# Mutating a nanobody against an HPt domain

The target was an HPt domain-containing protein from Candidatus Competibacteraceae: MGTTPALLNTETALAACRGDPVLAYTLIEQYRTHLPAEQAELVKALAATPPDWETIRKQVHRLQSGSAYLGIERIESAARTLEMALLAHPPTALLMGAWQALERAFDEFLAVPGEDWERRLGVVNRPTGGAVP

The starting binder was a 122-residue nanobody (VHH): QVQLVESGGGLVQPGGSLRLSCAASGFLSDIVYWGWYRQAPGKQRELVARFINGRRAYYADSVKGRFTISGDNAKNTVYLQMNSLKPEDTAVYYCNAVEVNYGDDFRLDYYWGQGTQVTVSS

A model of the two together, with the target as the first chain:
């Protein structure tokens, strides 16, 4: 069992899209395009006085759900860790450590150009046999 | 509860044209994907065309240059213009849409129509 979460687990992403690589790429690119706005909202909630922990927890939960669905495993893992920390009310240093891990996961994912995801998912300029229910 | 309804199928001679429509009943706000599929007797369902984010179209090689997918966002409707029809285009044509739900649990909702028959025969 690998211990390092993937930037993108392409098998998970394709399975979520019933084997359709064009749909999978479309969702990954939408996720990638939206992520800076998600990050900005989290930073704003953290900067509030006092920090808006309930908004952070709800948003991190949604991030974890979408990331898990699409196979974005590093963001999923970091988001899950932060959500669990928020629910456990730990020392501030632990919360900040989990926050920094999430920020690193964002940076790693955003550093990969969108066209690299297209290639990794196997998108070609022709029809694919997507799963039919 | 959303349903997709196809229309525009029928009997046509080789070389003729048909325009299929697919309309969603009710409102869909986050459709990421429209697709047209077809299934001929004894064959597996195959993708014919897809329309992504309301602006990019992809086609099966067998229909490229003859079929055009387009959309009308105001009506939640997608179209398939089929020109230069051949007997091998004979099939039941199905519309498909995929909606992204961004609620507490992220999910994809898949919608299918009941199909419309296209018959190309002399």
């Amino acid at each position: 069992m690998g211990t390092t979460p993937a930037l993108l687990n392409t098998e998970t992403a394709l399975a979520a899209c019933r084997g359709d690589p064009v749909l999978a790429y479309t969702l990954i690119e939408q996720y990638r395009t939206h992520l800076p706005a998600e990050q900005a909202e989290l930073v704003k909630a953290l900067a509030a006085t006092p920090p808006d922990w309930e908004t952070i927890r709800k948003q991190v939960h949604r991030l974890q759900s979408g990331s898990a669905y699409l196979g974005i495993e590093r963001i999923e893992s970091a988001a899950r860790t932060l959500e669990m920390a928020l629910l456990a009310h730990p020392p501030t240093a632990l919360l900040m450590g989990a926050w920094q891990a999430l920020e690193r996961a964002f940076d790693e994912f955003l550093a990969v150009p969108g066209e690299d995801w297209e290639r990794r998912l196997g998108v070609v300029n022709r029809p694919t046999g997507g799963a039919v229910p | 509860q959303v349903q997709l309804v196809e229309s525009g199928g029928g009997l046509v001679q080789p070389g003729g044209s048909l325009r299929l429509s697919c309309a969603a009943s009710g409102f869909l706000s986050d459709i990421v994907y429209w697709g047209w599929y077809r299934q001929a007797p004894g064959k597996q369902r195959e993708l014919v065309a897809r329309f992504i984010n309301g602006r990019r179209a992809y086609y099966a090689d067998s229909v490229k240059g003859r079929f055009t997918i387009s959309g009308d966002n105001a009506k939640n409707t997608v179209y398939l213009q089929m020109n230069s029809l051949k007997p091998e285009d004979t099939a039941v044509y199905y519309c498909n849409a995929v909606e992204v739900n961004y609620g507490d649990d992220f999910r994809l909702d898949y919608y299918w129509g009941q199909g419309t028959q296209v018959t190309v025969s002399s």

Residues are numbered sequentially along each chain, not by an antibody scheme. All structures and outcomes here came from computation, and none was measured experimentally.

The site was largely helical. The target's Val22, Leu23, Thr26 and Leu27 offered nonpolar surface to all three CDR loops, while its Ser65, Gly66, Tyr69 and Leu70 received the binder's Phe106. Nearby, the target's Asp20 formed a salt bridge with the binder's Arg50. The starting design served as the initial running best.

## Round 1: Y33F, D104Y, F106M

With Y33F, D104Y and F106M, the ranking was essentially unchanged, and the starting design stayed. Phe33 gave up tyrosine's hydrogen bond to the target's Asp20 but touched more nonpolar surface. Tyr104 traded a backbone hydrogen bond to the target's His61 for packing. Met106 kept most of phenylalanine's contacts, suggesting that a long, flexible hydrophobic side chain could substitute there.

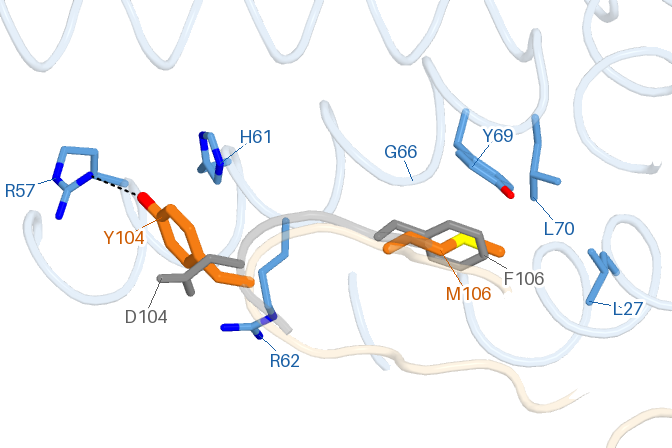
F106M and D104Y near the target's His61, Gly66, Tyr69 and Leu70, with old side chains gray, new ones orange and target residues blue. Throughout, dashed lines are the polar contacts of just the one model drawn; only those that persist from model to model count as bonds in the text.

## Round 2: Y33R, Y102R, D104L

The combination of Y33R, Y102R and D104L ranked far worse. No reliable binding mode emerged, so any explanation is tentative. Arginine at 33 would have brought charge toward the target's Leu23, and at 102 it might have been repelled by the target's Arg62.

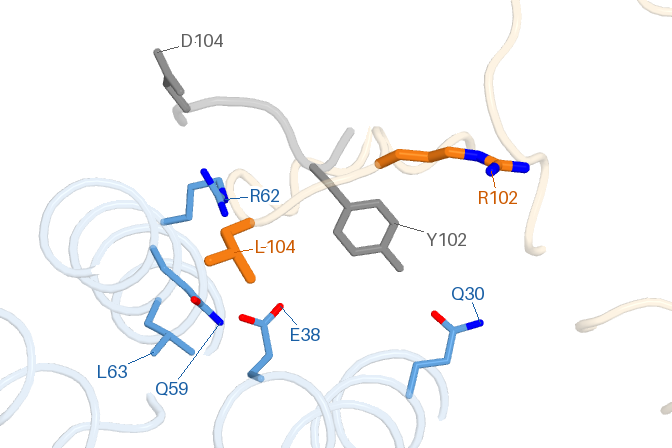
D104L and Y102R, laid onto the earlier pose, near the target's Gln30, Gln59 and Arg62.

## Round 3: I52N, D105T, F106V

I52N, D105T and F106V also ranked far worse, and the nanobody could not be placed with confidence. Ile52 had rested against the target's Val22 and Thr26, a surface probably less suited to polar asparagine. Valine was likely too short to fill Phe106's place in CDR3.

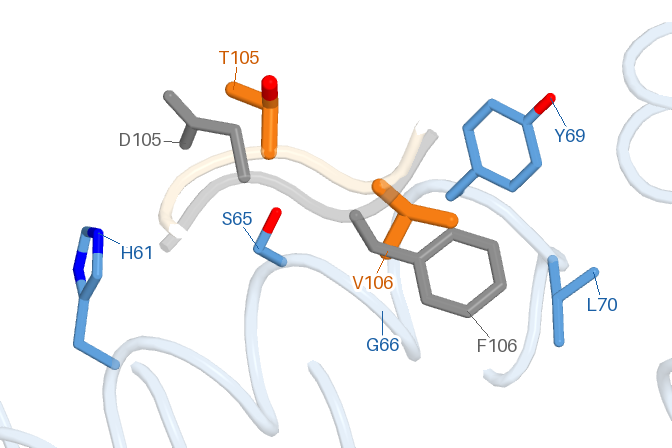
F106V and D105T with the target's His61, Ser65, Gly66, Tyr69 and Leu70.

## Round 4: R50N, F106L, Y110F

A variant carrying R50N, F106L and Y110F ranked worse. Its pose was uncertain, leaving the individual effects unresolved. Neutral asparagine could not, however, reproduce Arg50's salt bridge to the target's Asp20, and leucine lacked Phe106's broad, flat face.

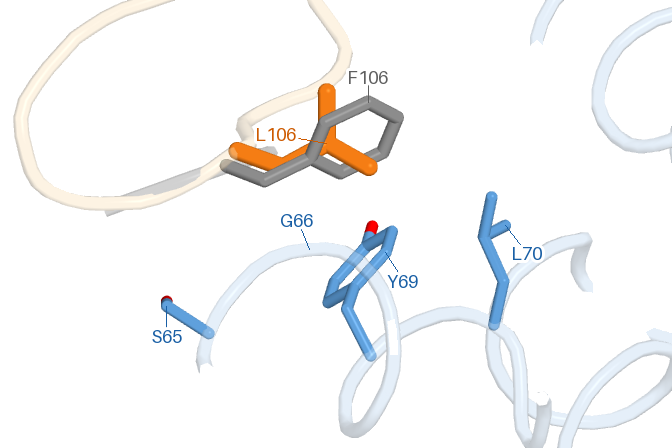
F106L beside the target's Ser65, Gly66, Tyr69 and Leu70.

## Round 5: I31N, G54P

I31N and G54P ranked better and were carried forward. Neither position touched the target consistently, before or after, yet the pose shifted. The binder's Tyr33 left the target's Asp20 and Leu23 for Thr26 and Leu27, and framework Tyr37 took up hydrogen bonding to Asp20. Proline restricts the backbone and may have reshaped CDR2, but the mutations were not tested separately.

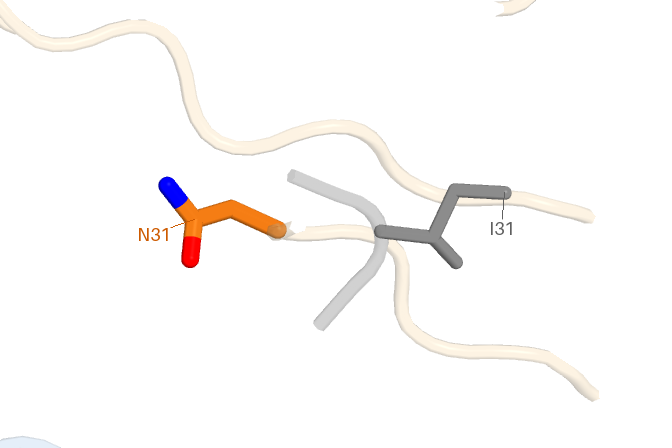
I31N, with the old binder laid onto the new pose and no target residue close enough to draw.

## Round 6: Y33W, L108I, Y110S

Y33W, L108I and Y110S ranked worse than the new running best. Ile108 kept leucine's partners, but Trp33 lost the target's Leu27 and the hydrogen bond to Gln30. Little Ser110 no longer reached the target's Cys17, Arg18 and Leu23, where the tyrosine ring had lain. The pose moved, breaking the binder's Arg50 salt bridge.

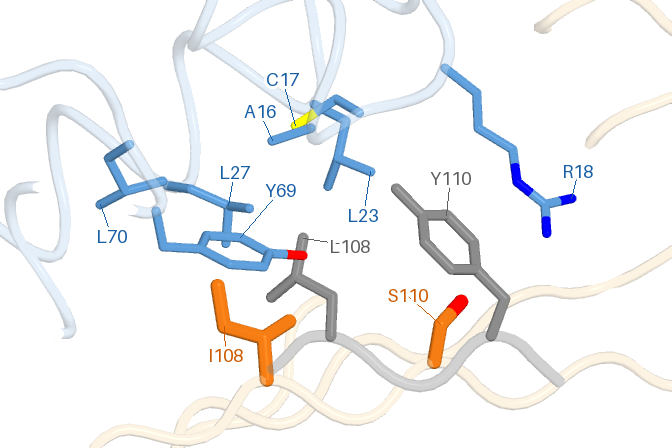
L108I and Y110S with the target's Cys17, Arg18, Leu23, Leu27 and Tyr69.

## Round 7: Y33G, A57G

The glycine substitutions Y33G and A57G ranked worse. Position 57 had no steady partner either way, whereas removing the CDR1 ring at 33 erased its contacts with the target's Thr26, Leu27 and Gln30. That lost packing was the likelier cause, although glycine may also have loosened the loops.

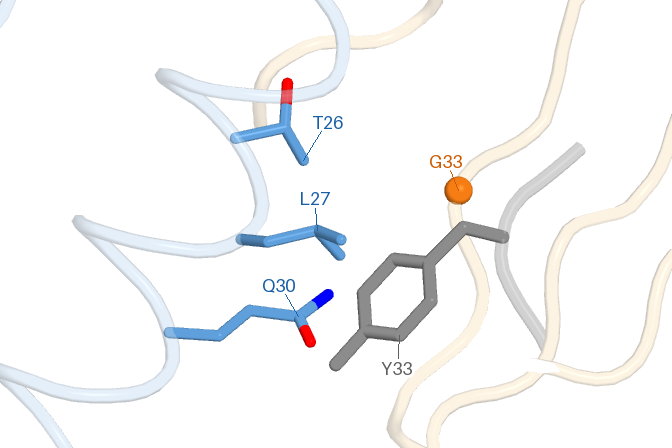
Y33G opposite the target's Thr26, Leu27 and Gln30.

## Round 8: Y58Q, D104S

Y58Q with D104S ranked worse, for reasons the contacts did not reveal. Gln58 in CDR2 still met the target's Val22, and Ser104 in CDR3 retained the backbone hydrogen bond to its His61. Glutamine may simply have covered valine less well than an aromatic ring.

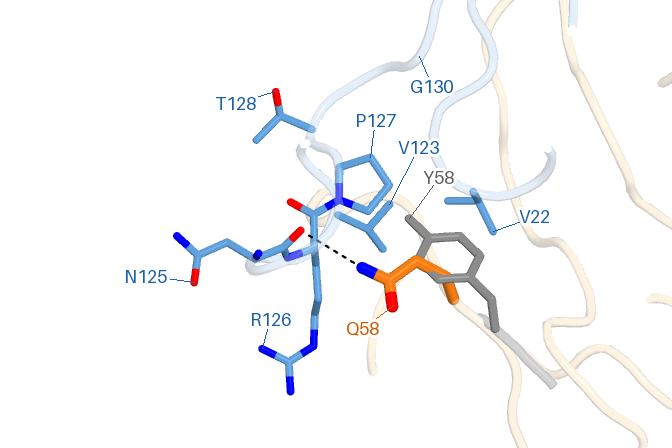
Y58Q near the target's Val22, Val123 and Arg126.

## Round 9: G103S, D105G, Y110V

Changing CDR3 by G103S, D105G and Y110V gave a design that ranked far worse and had no dependable pose. Gly103 and Asp105 had only grazed the target, but moving a glycine can alter a loop's shape. Valine also probably could not span Tyr110's patch on the target's Cys17, Arg18 and Leu23.

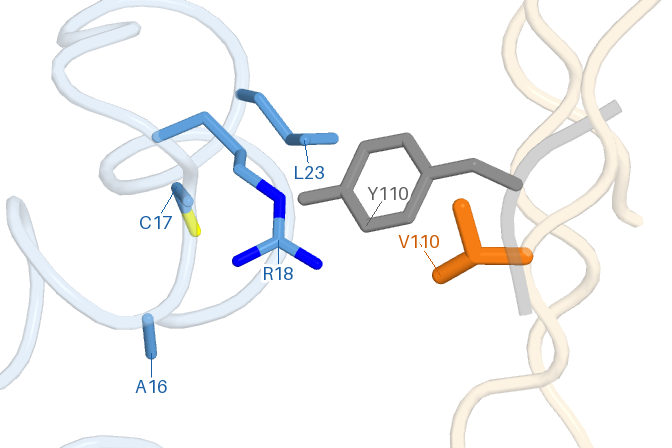
Y110V with the target's Ala16, Cys17, Arg18 and Leu23.

## Round 10: A57V, Y58N, F106H

A57V, Y58N and F106H together ranked far worse. Val57 made no steady contact, and Asn58 stayed against the target's Val22. His106 hydrogen-bonded to the target's Ser65 but lost Leu70, suggesting that a smaller, polar ring fitted less well. In the shifted pose, the binder's Arg50 salt bridge was again absent.

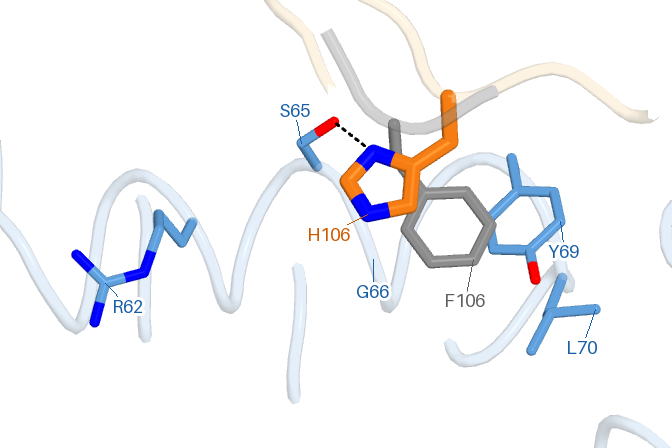
F106H among the target's Arg62, Ser65, Gly66, Tyr69 and Leu70.

## Round 11: Y33F, Y59F, L108E

After Y33F, Y59F and L108E, the design ranked far worse, with no convincing placement on the target. The tyrosine mutations only removed hydroxyls. Glutamate was the stronger suspect, since it put a charge where Leu108 had nestled against the target's Leu27 and Tyr69, and burying an unpaired charge is costly.

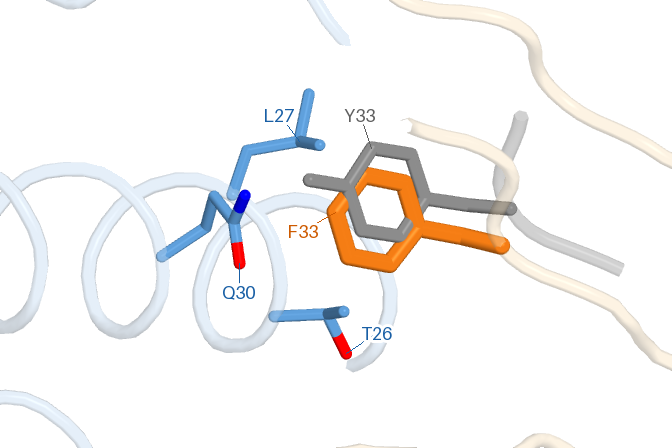
Y33F facing the target's Thr26, Leu27 and Gln30.

## Round 12: V98I, L108I, Y110F

Though chemically conservative, V98I, L108I and Y110F ranked worse. Ile98 added the target's Leu27 to its Leu23 contact, and Ile108 kept its partners, but Phe110 retained only Leu23. The pose shifted and the binder's Arg50 salt bridge disappeared. Extra bulk or altered branching near the target's Leu27 may have displaced the nanobody.

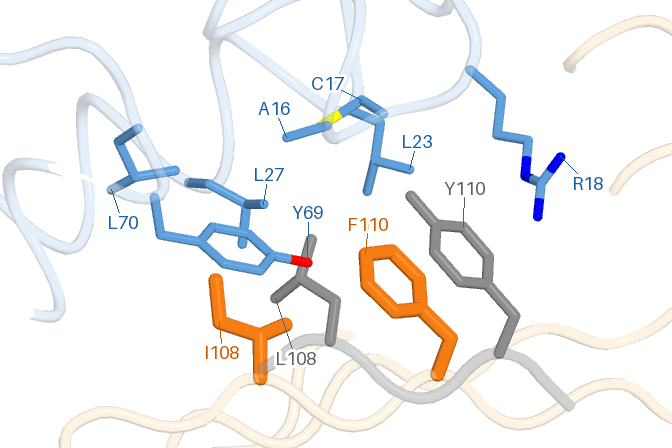
Y110F and L108I with the target's Cys17, Arg18, Leu23, Leu27 and Tyr69.

## Round 13: D30S, Y33F, Y110F

D30S, Y33F and Y110F ranked better, joining I31N and G54P in the running best. Position 30 stayed clear of the target. Both phenylalanines preserved the tyrosines' packing while giving up hydrogen bonds, Phe33 to the target's Gln30 and Phe110 to its Ala16 backbone. The binder's Asn31 now bonded to Gln30. The hydroxyls therefore seemed dispensable here, although both replacements had earlier failed to help in other combinations.

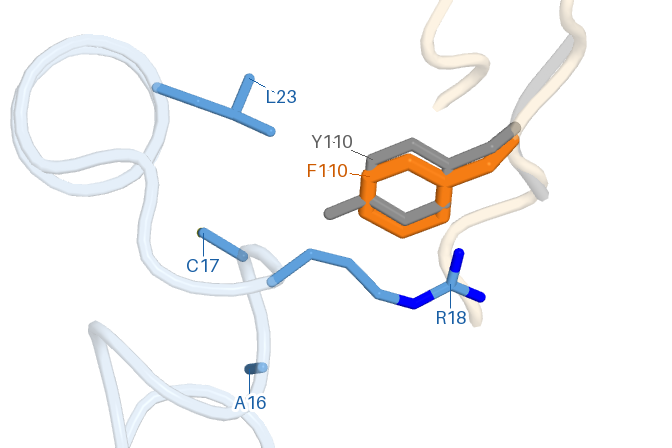
Y110F beside the target's Ala16, Cys17, Arg18 and Leu23.

## Round 14: D104F, F106Q, F110D

Against this running best, D104F, F106Q and F110D ranked far worse. Phe104 lacked the backbone bond to the target's His61, and Gln106 touched only its Gly66. Asp110 gained a salt bridge to the target's Arg18, evidently too little to offset the losses. In the altered pose, the binder's Arg50 left Asp20 and approached the like-charged Arg18.

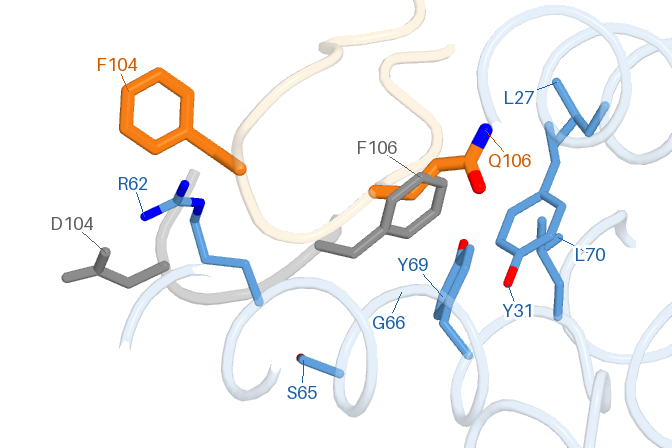
F106Q and D104F near the target's Arg62, Ser65, Gly66, Tyr69 and Leu70.

## Round 15: D104V, F110L

The pair D104V and F110L likewise ranked far worse. Val104 lost the backbone bond to the target's His61, and Leu110 merely brushed its Leu23. The nanobody moved, losing the Arg50 salt bridge and Asn31 hydrogen bond. Hydrophobicity alone seemed insufficient at 110, though the valine may have shared responsibility.

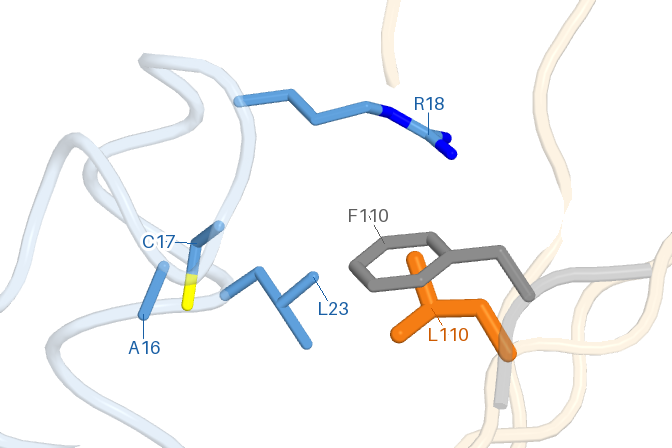
F110L with the target's Ala16, Cys17, Arg18 and Leu23.

## Round 16: N31Y, Y59E, G103S

N31Y, Y59E and G103S ranked worse. Positions 59 and 103 made little or no contact, before or after. The binder's Tyr31 did not replace asparagine's hydrogen bond to the target's Gln30, and nearby Phe33 lost the target's Leu27 and Gln30. This disruption of CDR1 plausibly outweighed the contacts gained elsewhere.

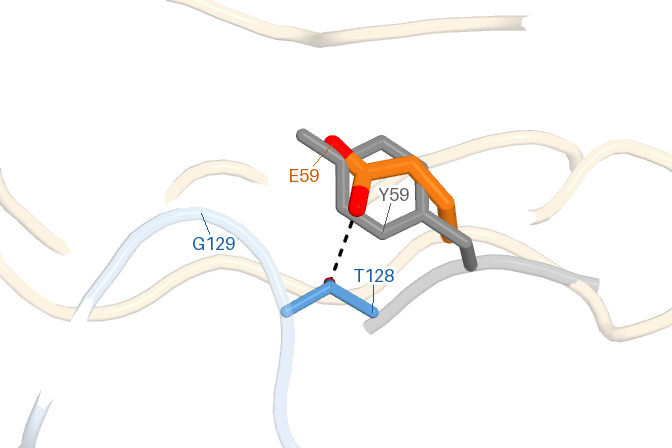
Y59E, with the old binder laid onto the new pose, near the target's Thr128 and Gly129.

## Round 17: R55D, Y102T, D105T

R55D, Y102T and D105T ranked better and were kept. The contacts offered no clear reason. Position 55 in CDR2 had no steady partner, Thr102 surrendered tyrosine's hydrogen bond to the target's Gln30, and Thr105 only skimmed its Ser65. Changes in loop conformation or surface charge may have helped.

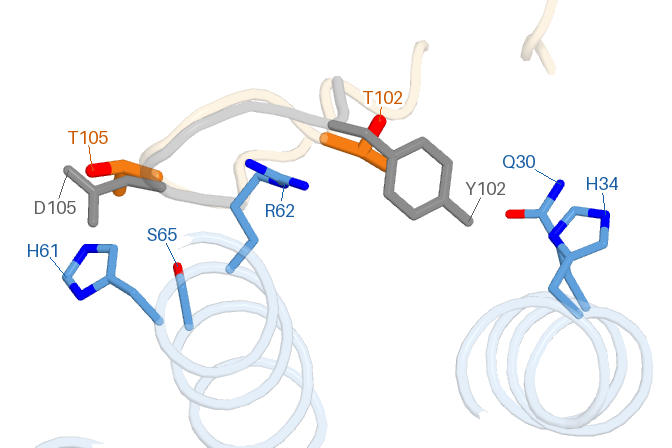
Y102T and D105T near the target's Gln30, His61, Arg62 and Ser65.

## Round 18: A57K, F110Y

With A57K and F110Y, the design ranked worse. Lys57 lightly touched the target's C-terminal tail. Tyr110 hydrogen-bonded to the backbone of the target's Cys17 but lost Leu23, and the accompanying shift drew the binder's Asn31 and Phe33 away from the target's Gln30. Either mutation could have caused that movement.

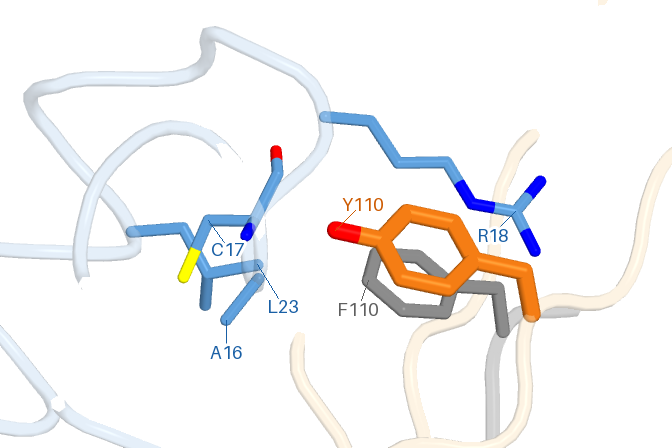
F110Y beside the target's Ala16, Cys17, Arg18 and Leu23.

## The final design

The overall best came from round 17 and carried D30S, I31N, Y33F, G54P, R55D, Y102T, D105T and Y110F. It ranked far better than the start, with a confidently predicted interface.

Its sequence was: QVQLVESGGGLVQPGGSLRLSCAASGFLSSNVFWGWYRQAPGKQRELVARFINPDRAYYADSVKGRFTISGDNAKNTVYLQMNSLKPEDTAVYYCNAVEVNTGDTFRLDFYWGQGTQVTVSS

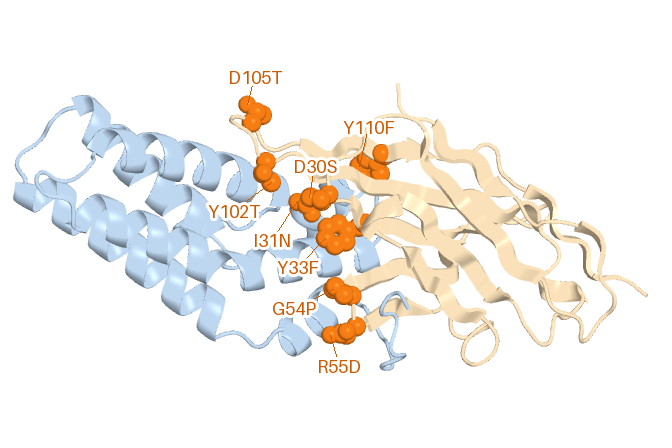
The final complex, with the target pale blue, the binder pale orange and side chains that differ from the start as orange spheres.

## What this target wants from a binder

The predictions favored aromatic rings at three binder positions: Phe33 against the target's Thr26, Leu27 and Gln30; Phe106 against Ser65, Gly66, Tyr69 and Leu70; and Phe110 against Cys17, Arg18 and Leu23. Tyrosine was workable at 33 and 110, and methionine appeared tolerable at 106. Hydrophobic support came from the binder's Leu108 on the target's Leu27 and Tyr69, Val98 on Leu23, Ile52 on Tyr25, and Leu47 and Tyr58 on Val22.

Among polar contacts, the predictions most consistently favored the binder's Arg50 paired with the target's Asp20, since every variant that lost this bridge ranked worse. The final model also bonded the binder's Tyr37 to Asp20, Asn31 to Gln30 and Arg56 to Glu118, and the backbone at 106 and 108 to Ser65 and Tyr69.

The predictions disfavored small or charged replacements for the three rings, polar residues at 58, and glutamate or isoleucine at 108. Because mutations always came in groups, these preferences remain inferences. The designs that ranked better preserved the rings and the salt bridge while varying loop positions that had little direct contact.